A minibinder against the exodeoxyribonuclease 7 small subunit

The starting design is an 86-residue helical minibinder that lays its first helix across the small subunit of exodeoxyribonuclease 7 from Chloroflexota, with support from its third helix. Nothing here has been assayed: all structures and effects on binding are computed.

Target sequence: MSDINELSFETAYEELEGIISKLESGDLPLDDSVTLFERGRLLSERCQSLLDKAELRVSQLTSDGRVEPL

Starting binder: SEEAEEFLRLVKARIQFARMRGRLFPELAEPARDLVRRAARIERRLEAADEDSDEFRELAAEMNALLGEGLEELHERAKEIARARR

Structure prediction before any mutation:
Amino acid sequence: MSDINELSFETAYEELEGIISKLESGDLPLDDSVTLFERGRLLSERCQSLLDKAELRVSQLTSDGRVEPL
Amino acid sequence: SEEAEEFLRLVKARIQFARMRGRLFPELAEPARDLVRRAARIERRLEAADEDSDEFRELAAEMNALLGEGLEELHERAKEIARARR
Repeated sequence: MSDINELSFETAYEELEGIISKLESGDLPLDDSVTLFERGRLLSERCQSLLDKAELRVSQLTSDGRVEPL
Repeated sequence: SEEAEEFLRLVKARIQFARMRGRLFPELAEPARDLVRRAARIERRLEAADEDSDEFRELAAEMNALLGEGLEELHERAKEIARARR
């Protein structure tokens, strides 16, 4: 099983770029393309989640607003 | 800085993702092209803006909203198309 939740931003991004490259090359069966799109979606969400956590930390330092951990 | 560079890299990847959706599903070609075109205009403004500015922050929020809504719509329609091809 994939442990996407343990990936660093750089590792998740590199895997996402690899998926995009495979999709760009074409000549994949539809089912393989659908599988790659799903994994790419999950990797993208991991990357965005990591950026959201970094932005939350910065928000906490620069404003007196509320911050909720994920 | 590192977070801004990571964000812009992720934006480029998400735009490519939308483009690939349109190539795989011809019914999605027009909406994907429209999303990509709109996102590219915001991306150019992000690249020109000072990453520490309020303008950058506002453009980033606008980009996240555009791509979030647009990619979700493409994803849902792609699921319908794939289901119909069973």

Along the binder's first helix, Phe7 and Leu10 meet the target around Leu51 and Cys47, Phe17 lies against target Phe37, Gly40 and Arg41, and Met20 reaches target Leu23. Each variant is compared with its parent, the best design so far.

The first variant puts glutamine in place of Leu10, leucine in place of Met20 and valine in place of Arg21. Leu10 touches target Cys47 and Gln48, the others target Phe37. As a result, much predicted affinity is lost. No reliable pose emerges, so burial of a polar amide at position 10 is only one possible cause.

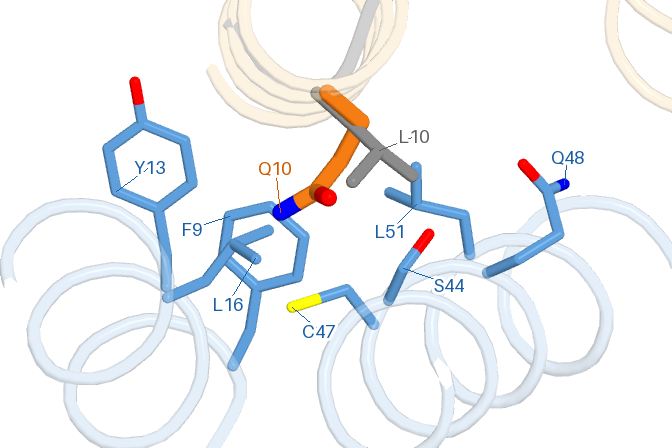
Glutamine (orange) in place of Leu10 (gray), overlaid on the parent's pose among target residues (blue) including Cys47 and Leu51. Dashes in these pictures mark polar contacts in a single prediction; some don't hold up in repeat predictions, and the text doesn't count them.

Next, glutamine replaces Ala13, which grazes target Tyr13, Leu16 and Ile20, and glutamate replaces Gln16, which rests on target Ile20. The computed verdict is worse binding. The pose shifts, Gln13 meets target Phe9 and Tyr13, and Glu16 leaves Ile20, perhaps because the longer residue 13 needs room.

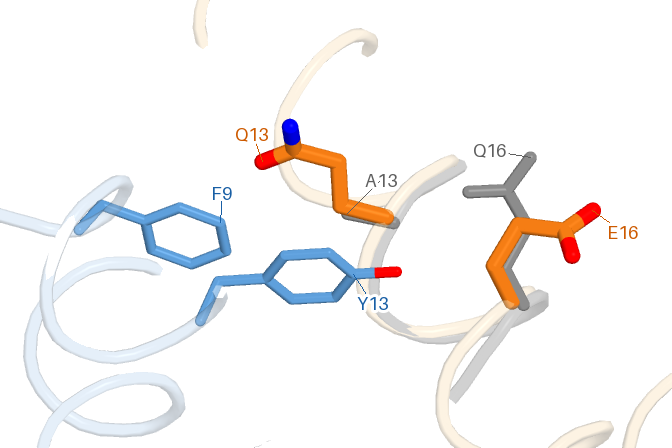
Gln13 and Glu16 near target Phe9 and Tyr13, with the parent overlaid on the new pose.

Arginine in place of Gln16, tyrosine in place of Met20 and isoleucine in place of Arg85 alter contacts with target Ile20, Leu23 and Leu30, respectively. The modelled complex appears less stable than the parent's. Arg16 forms salt bridges with target Glu17 and Glu24, but Ile85 lets go of Leu30, and the rigid tyrosine may fit less well than methionine.

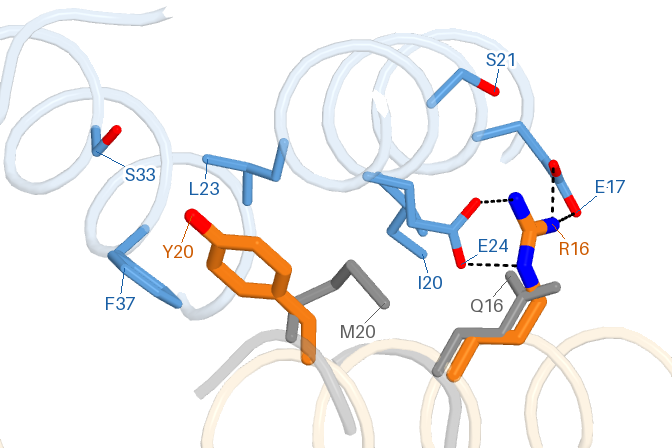
The new Tyr20 and Arg16 with target Glu17, Ile20, Glu24 and Phe37.

Tyrosine in place of Met20 returns with lysine in place of Arg9, the salt-bridge partner of target Glu10. The binder is predicted to be impaired relative to the parent. The bridge disappears and Tyr20 trades target Leu23 and Phe37 for Ile20; either change could be responsible.

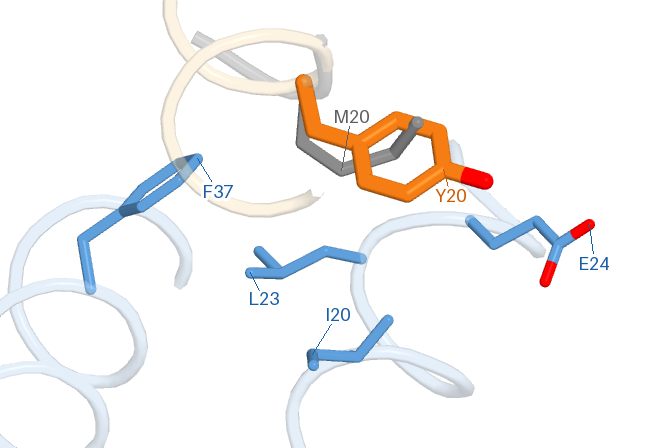
Tyrosine in place of Met20, with target Ile20, Leu23, Glu24 and Phe37.

Histidine replaces Gln16, beside target Ile20, while tyrosine replaces His75, a third-helix residue lying on target Arg41. The pair makes for a far worse predicted binder. Without a dependable pose, contacts cannot say why.

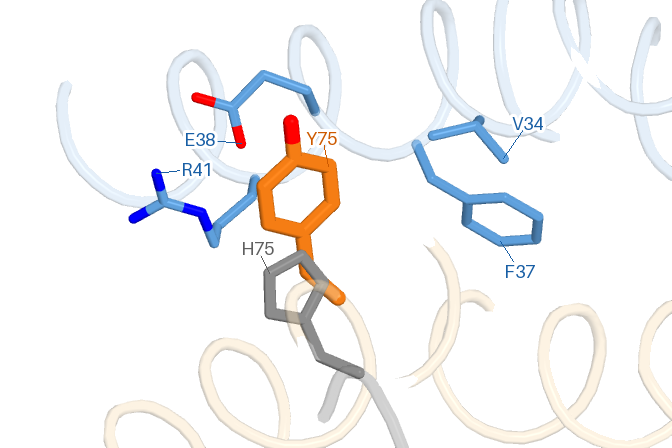
Tyrosine in place of His75, with target Phe37, Glu38 and Arg41.

Another variant has alanine in place of Met20, which covers target Leu23, Glu24 and Phe37, and glutamine in place of His75. As a result, predicted affinity is lost. Gln75 hydrogen-bonds to the backbone of target Val34, but Ala20 scarcely reaches methionine's partners, and the lost packing probably outweighs the bond.

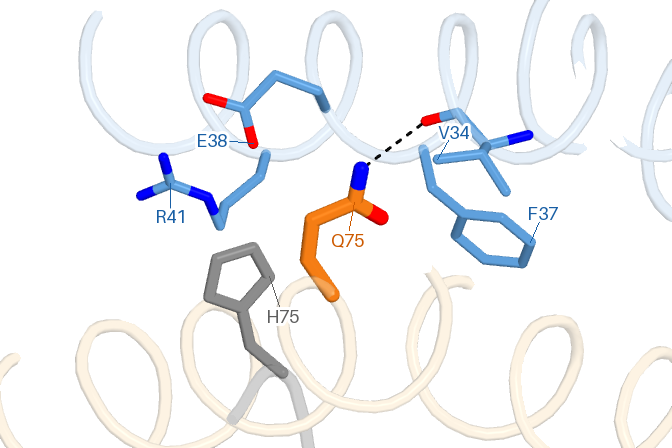
Glutamine in place of His75, with target Val34, Phe37 and Glu38.

Tryptophan in place of Phe17 and isoleucine in place of Leu24 change two neighbors of target Phe37. The computed verdict is far worse binding. No convincing pose is found; the larger indole may not fit over target Gly40, though isoleucine could also contribute.

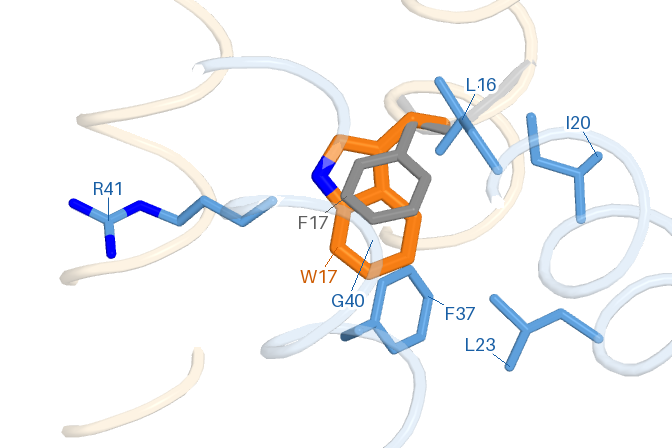
Tryptophan in place of Phe17, overlaid on the parent's pose near target Phe37, Gly40 and Arg41.

Glycine replaces Ala13, histidine Gln16 and leucine Phe17, in the stretch facing target Ile20 and Phe37. The modelled complex appears about as stable as the parent's. Its pose differs, however, with His16 on target Tyr13 and Leu17 over by target Cys47 and Leu51, so it says little about leucine in phenylalanine's original site.

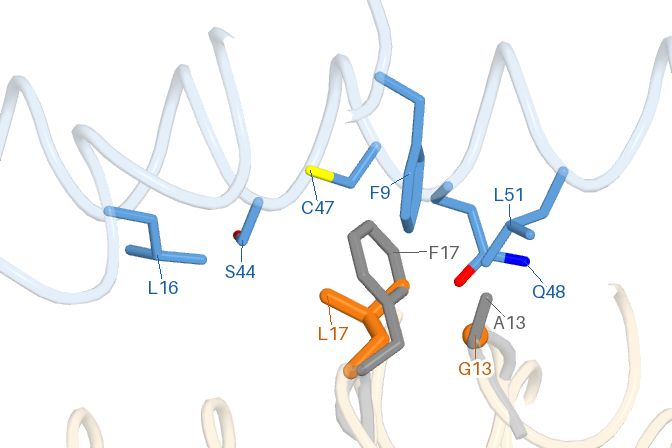
Leu17 and Gly13 near target Phe9, Cys47 and Leu51, with the parent overlaid on the new pose.

Phenylalanine goes in place of Glu3, which touches target Ala54, and glutamine in place of Arg21, on target Phe37. Predicted binding is improved, and this variant becomes the parent. Phe3 lies against target Leu51 and Glu55, Gln21 keeps Phe37, and binder Arg14 gains a salt bridge to target Glu45. Added nonpolar cover plausibly helps, although neither substitution is tested alone.

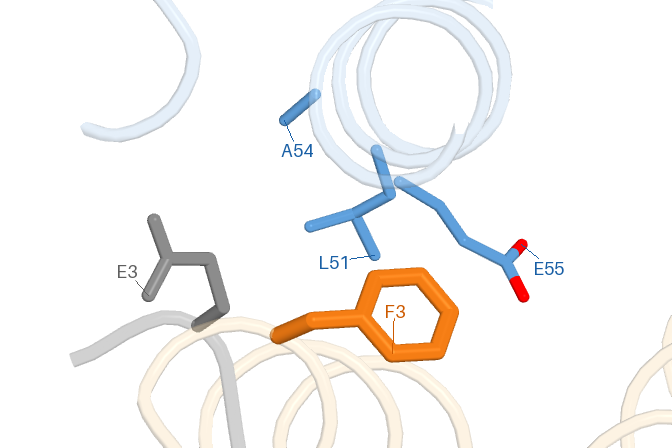
Phenylalanine in place of Glu3, with target Leu51, Ala54 and Glu55.

Arginine then replaces Glu6, which sits on target Phe9 near the like-charged Glu10. Glutamine replaces Leu24 and tyrosine the loop residue Phe25, both neighbors of target Phe37. Together they make for a better predicted binder, and all are carried forward. Arg6 pairs with target Glu10 and reaches Leu51, Gln24 stays on Phe37, and Tyr25 rests on target Leu30. Relief of charge repulsion may contribute, as may new hydrogen bonds from binder Arg14 to target Ser44 and Gln48.

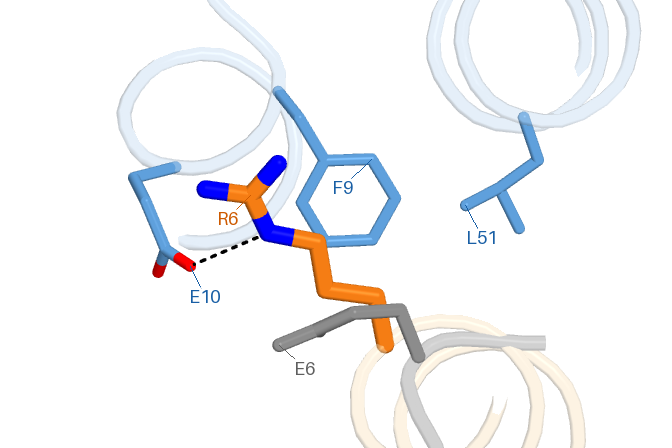
Arginine in place of Glu6, with target Phe9, Glu10 and Leu51.

Leucine in place of Phe3 and valine in place of Leu10, both on target Leu51, accompany lysine in place of Phe17, on target Ile20 and Phe37. As a result, predicted affinity falls sharply. The binder has no credible placement, possibly because hydrophobic side chains shrink while a charge enters a largely nonpolar site.

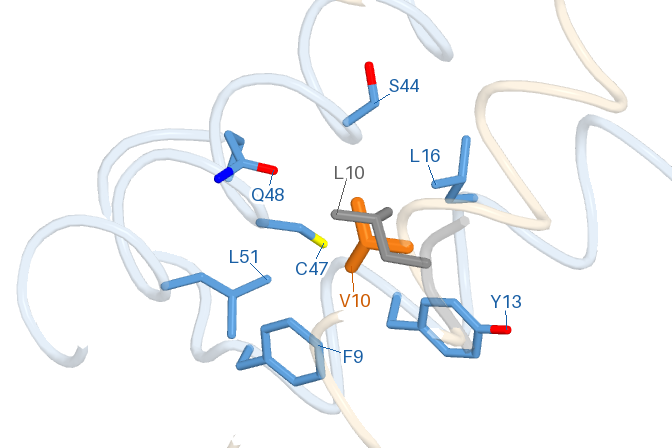
Valine in place of Leu10, with target Phe9, Cys47 and Leu51.

Serine and isoleucine replace the same Leu10 and Phe17, and leucine replaces Asn64, which brushes target Gln48 from the third helix. The computed verdict is much worse binding. Leu64 settles on Gln48, but Ser10 keeps only target Phe9, and Ile17 loses target Ile20, Phe37 and Arg41. The hydrophobic center is probably left underfilled.

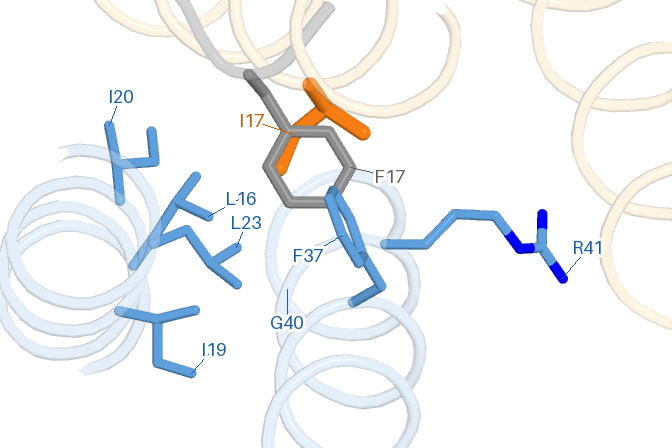
Isoleucine in place of Phe17, with target Leu16, Ile20, Phe37 and Gly40.

Phenylalanine in place of Leu10 and valine in place of Ala13 enlarge residues facing target Cys47 and Tyr13, respectively. The modelled complex appears roughly as stable as the parent's, and the parent stays. Phe10 adds target Ser44 and Val13 packs more closely, but binder Arg14 loses its bond to Ser44, so gains and losses may cancel.

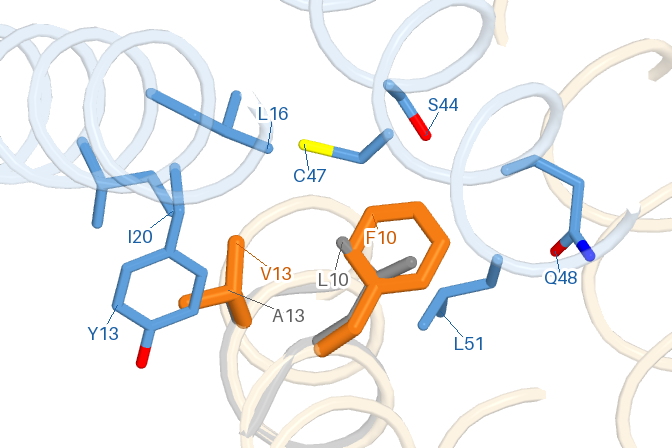
The new Phe10 and Val13 with target Tyr13, Ile20, Ser44 and Cys47.

Leucine replaces Phe7, on target Leu51, and glycines replace Asn64, near target Gln48, and Asp52, a loop residue with no lasting target contact. Predicted binding is essentially unchanged, and the parent is retained. Leu7 still reaches Leu51, suggesting that this contact needs no aromatic ring.

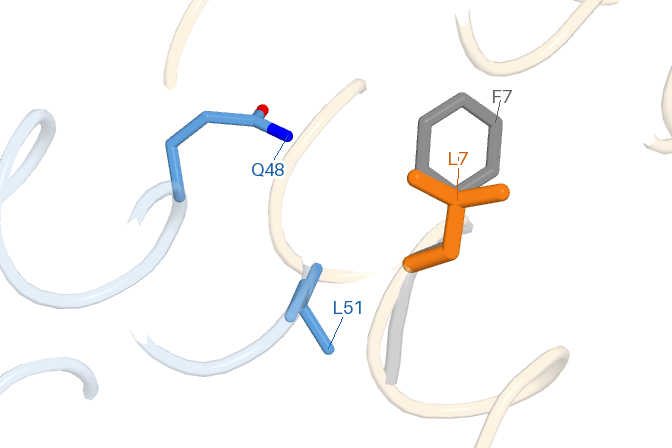
Leucine in place of Phe7, with target Gln48 and Leu51.

Histidine goes in place of Arg14, which hydrogen-bonds to target Ser44 and Gln48, and isoleucine in place of Phe17, over target Gly40. This makes for a worse predicted binder. His14 keeps only the Ser44 bond and Ile17 loses target Gly40 and Arg41; both likely lack reach.

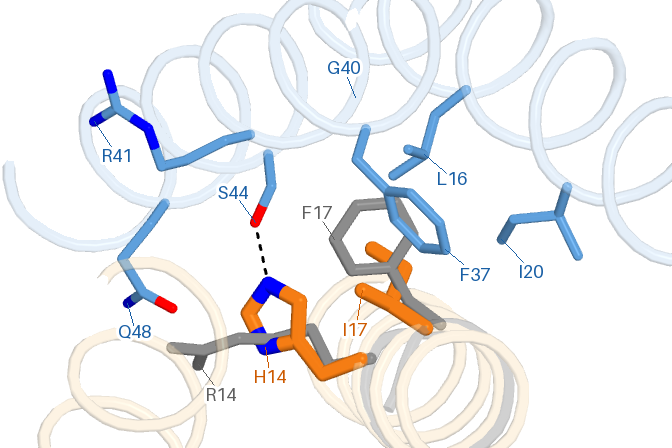
The new Ile17 and His14 with target Phe37, Gly40, Ser44 and Gln48.

Tyrosine replaces Leu10, leucine Phe17 and glutamine Met20, whose contacts run from target Leu51 across Phe37 to Leu23. As a result, a great deal of predicted affinity is lost. Tyr10 hydrogen-bonds to target Gln48 and the Ser44 backbone, and Gln20 keeps methionine's partners, while Leu17 loses target Ile20 and Arg41. The contacts hardly explain so large a fall, though burying polar groups may be costly.

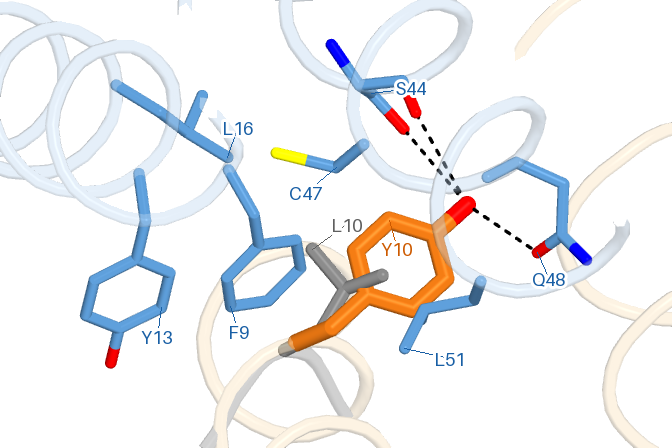
Tyrosine in place of Leu10, with target Ser44, Cys47, Gln48 and Leu51.

Threonine goes in place of Arg6, the partner of target Glu10, and glutamate in place of Tyr25, on target Leu30. The computed verdict is improved binding, and both are kept. Thr6 holds target Phe9 and Leu51, Glu25 and binder Leu28 meet target Phe37, and binder Gln24 hydrogen-bonds to target Ser33. Binder positions 6 and 9 both lose their salt bridges to Glu10, so these seem dispensable, perhaps offset by closer packing around Phe37.

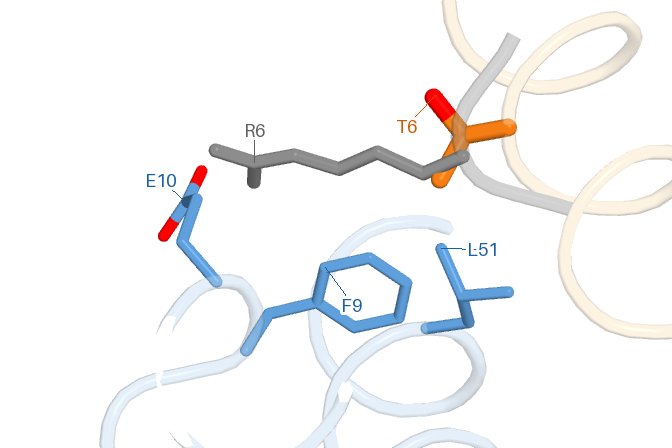
Threonine in place of Arg6, with target Phe9, Glu10 and Leu51.

This is the best design overall, predicted to bind far better than the start. Its substitutions are Phe3, Thr6, Gln21, Gln24 and Glu25.

Final binder: SEFAETFLRLVKARIQFARMQGRQEPELAEPARDLVRRAARIERRLEAADEDSDEFRELAAEMNALLGEGLEELHERAKEIARARR

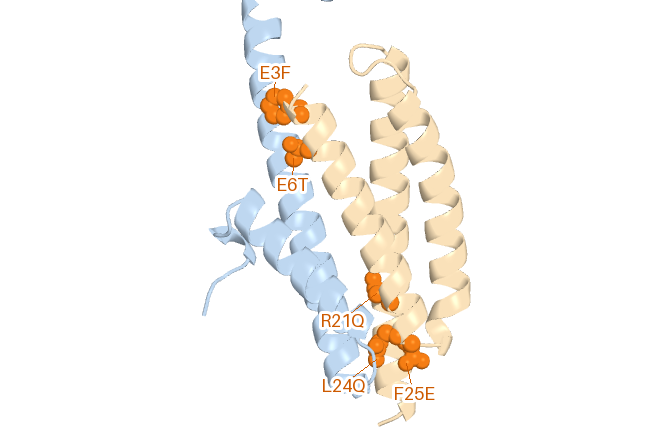
The final complex, with the target pale blue, the binder pale orange and side chains that differ from the start as orange spheres.

For this target, the predictions favor a hydrophobic stripe along the binder's first helix: leucine or phenylalanine at position 10 against target Cys47 and Leu51, phenylalanine at 17 between target Ile20 and Phe37, and flexible methionine at 20 on target Leu23. Around it they favor a nonpolar residue at 7 and arginine at 14, long enough to bond with target Ser44 and Gln48.

The predicted gains come from grouped substitutions at the stripe's ends: phenylalanine at 3, a non-acidic residue at 6 near target Glu10, and long polar side chains at 21, 24 and 25 around target Phe37. The predictions disfavor small or polar residues at 10 and 20, tyrosine at 20, and most replacements of Phe17, although each was tried alongside other changes. In these models, extra hydrogen bonds and salt bridges do not make up for disturbing the hydrophobic center.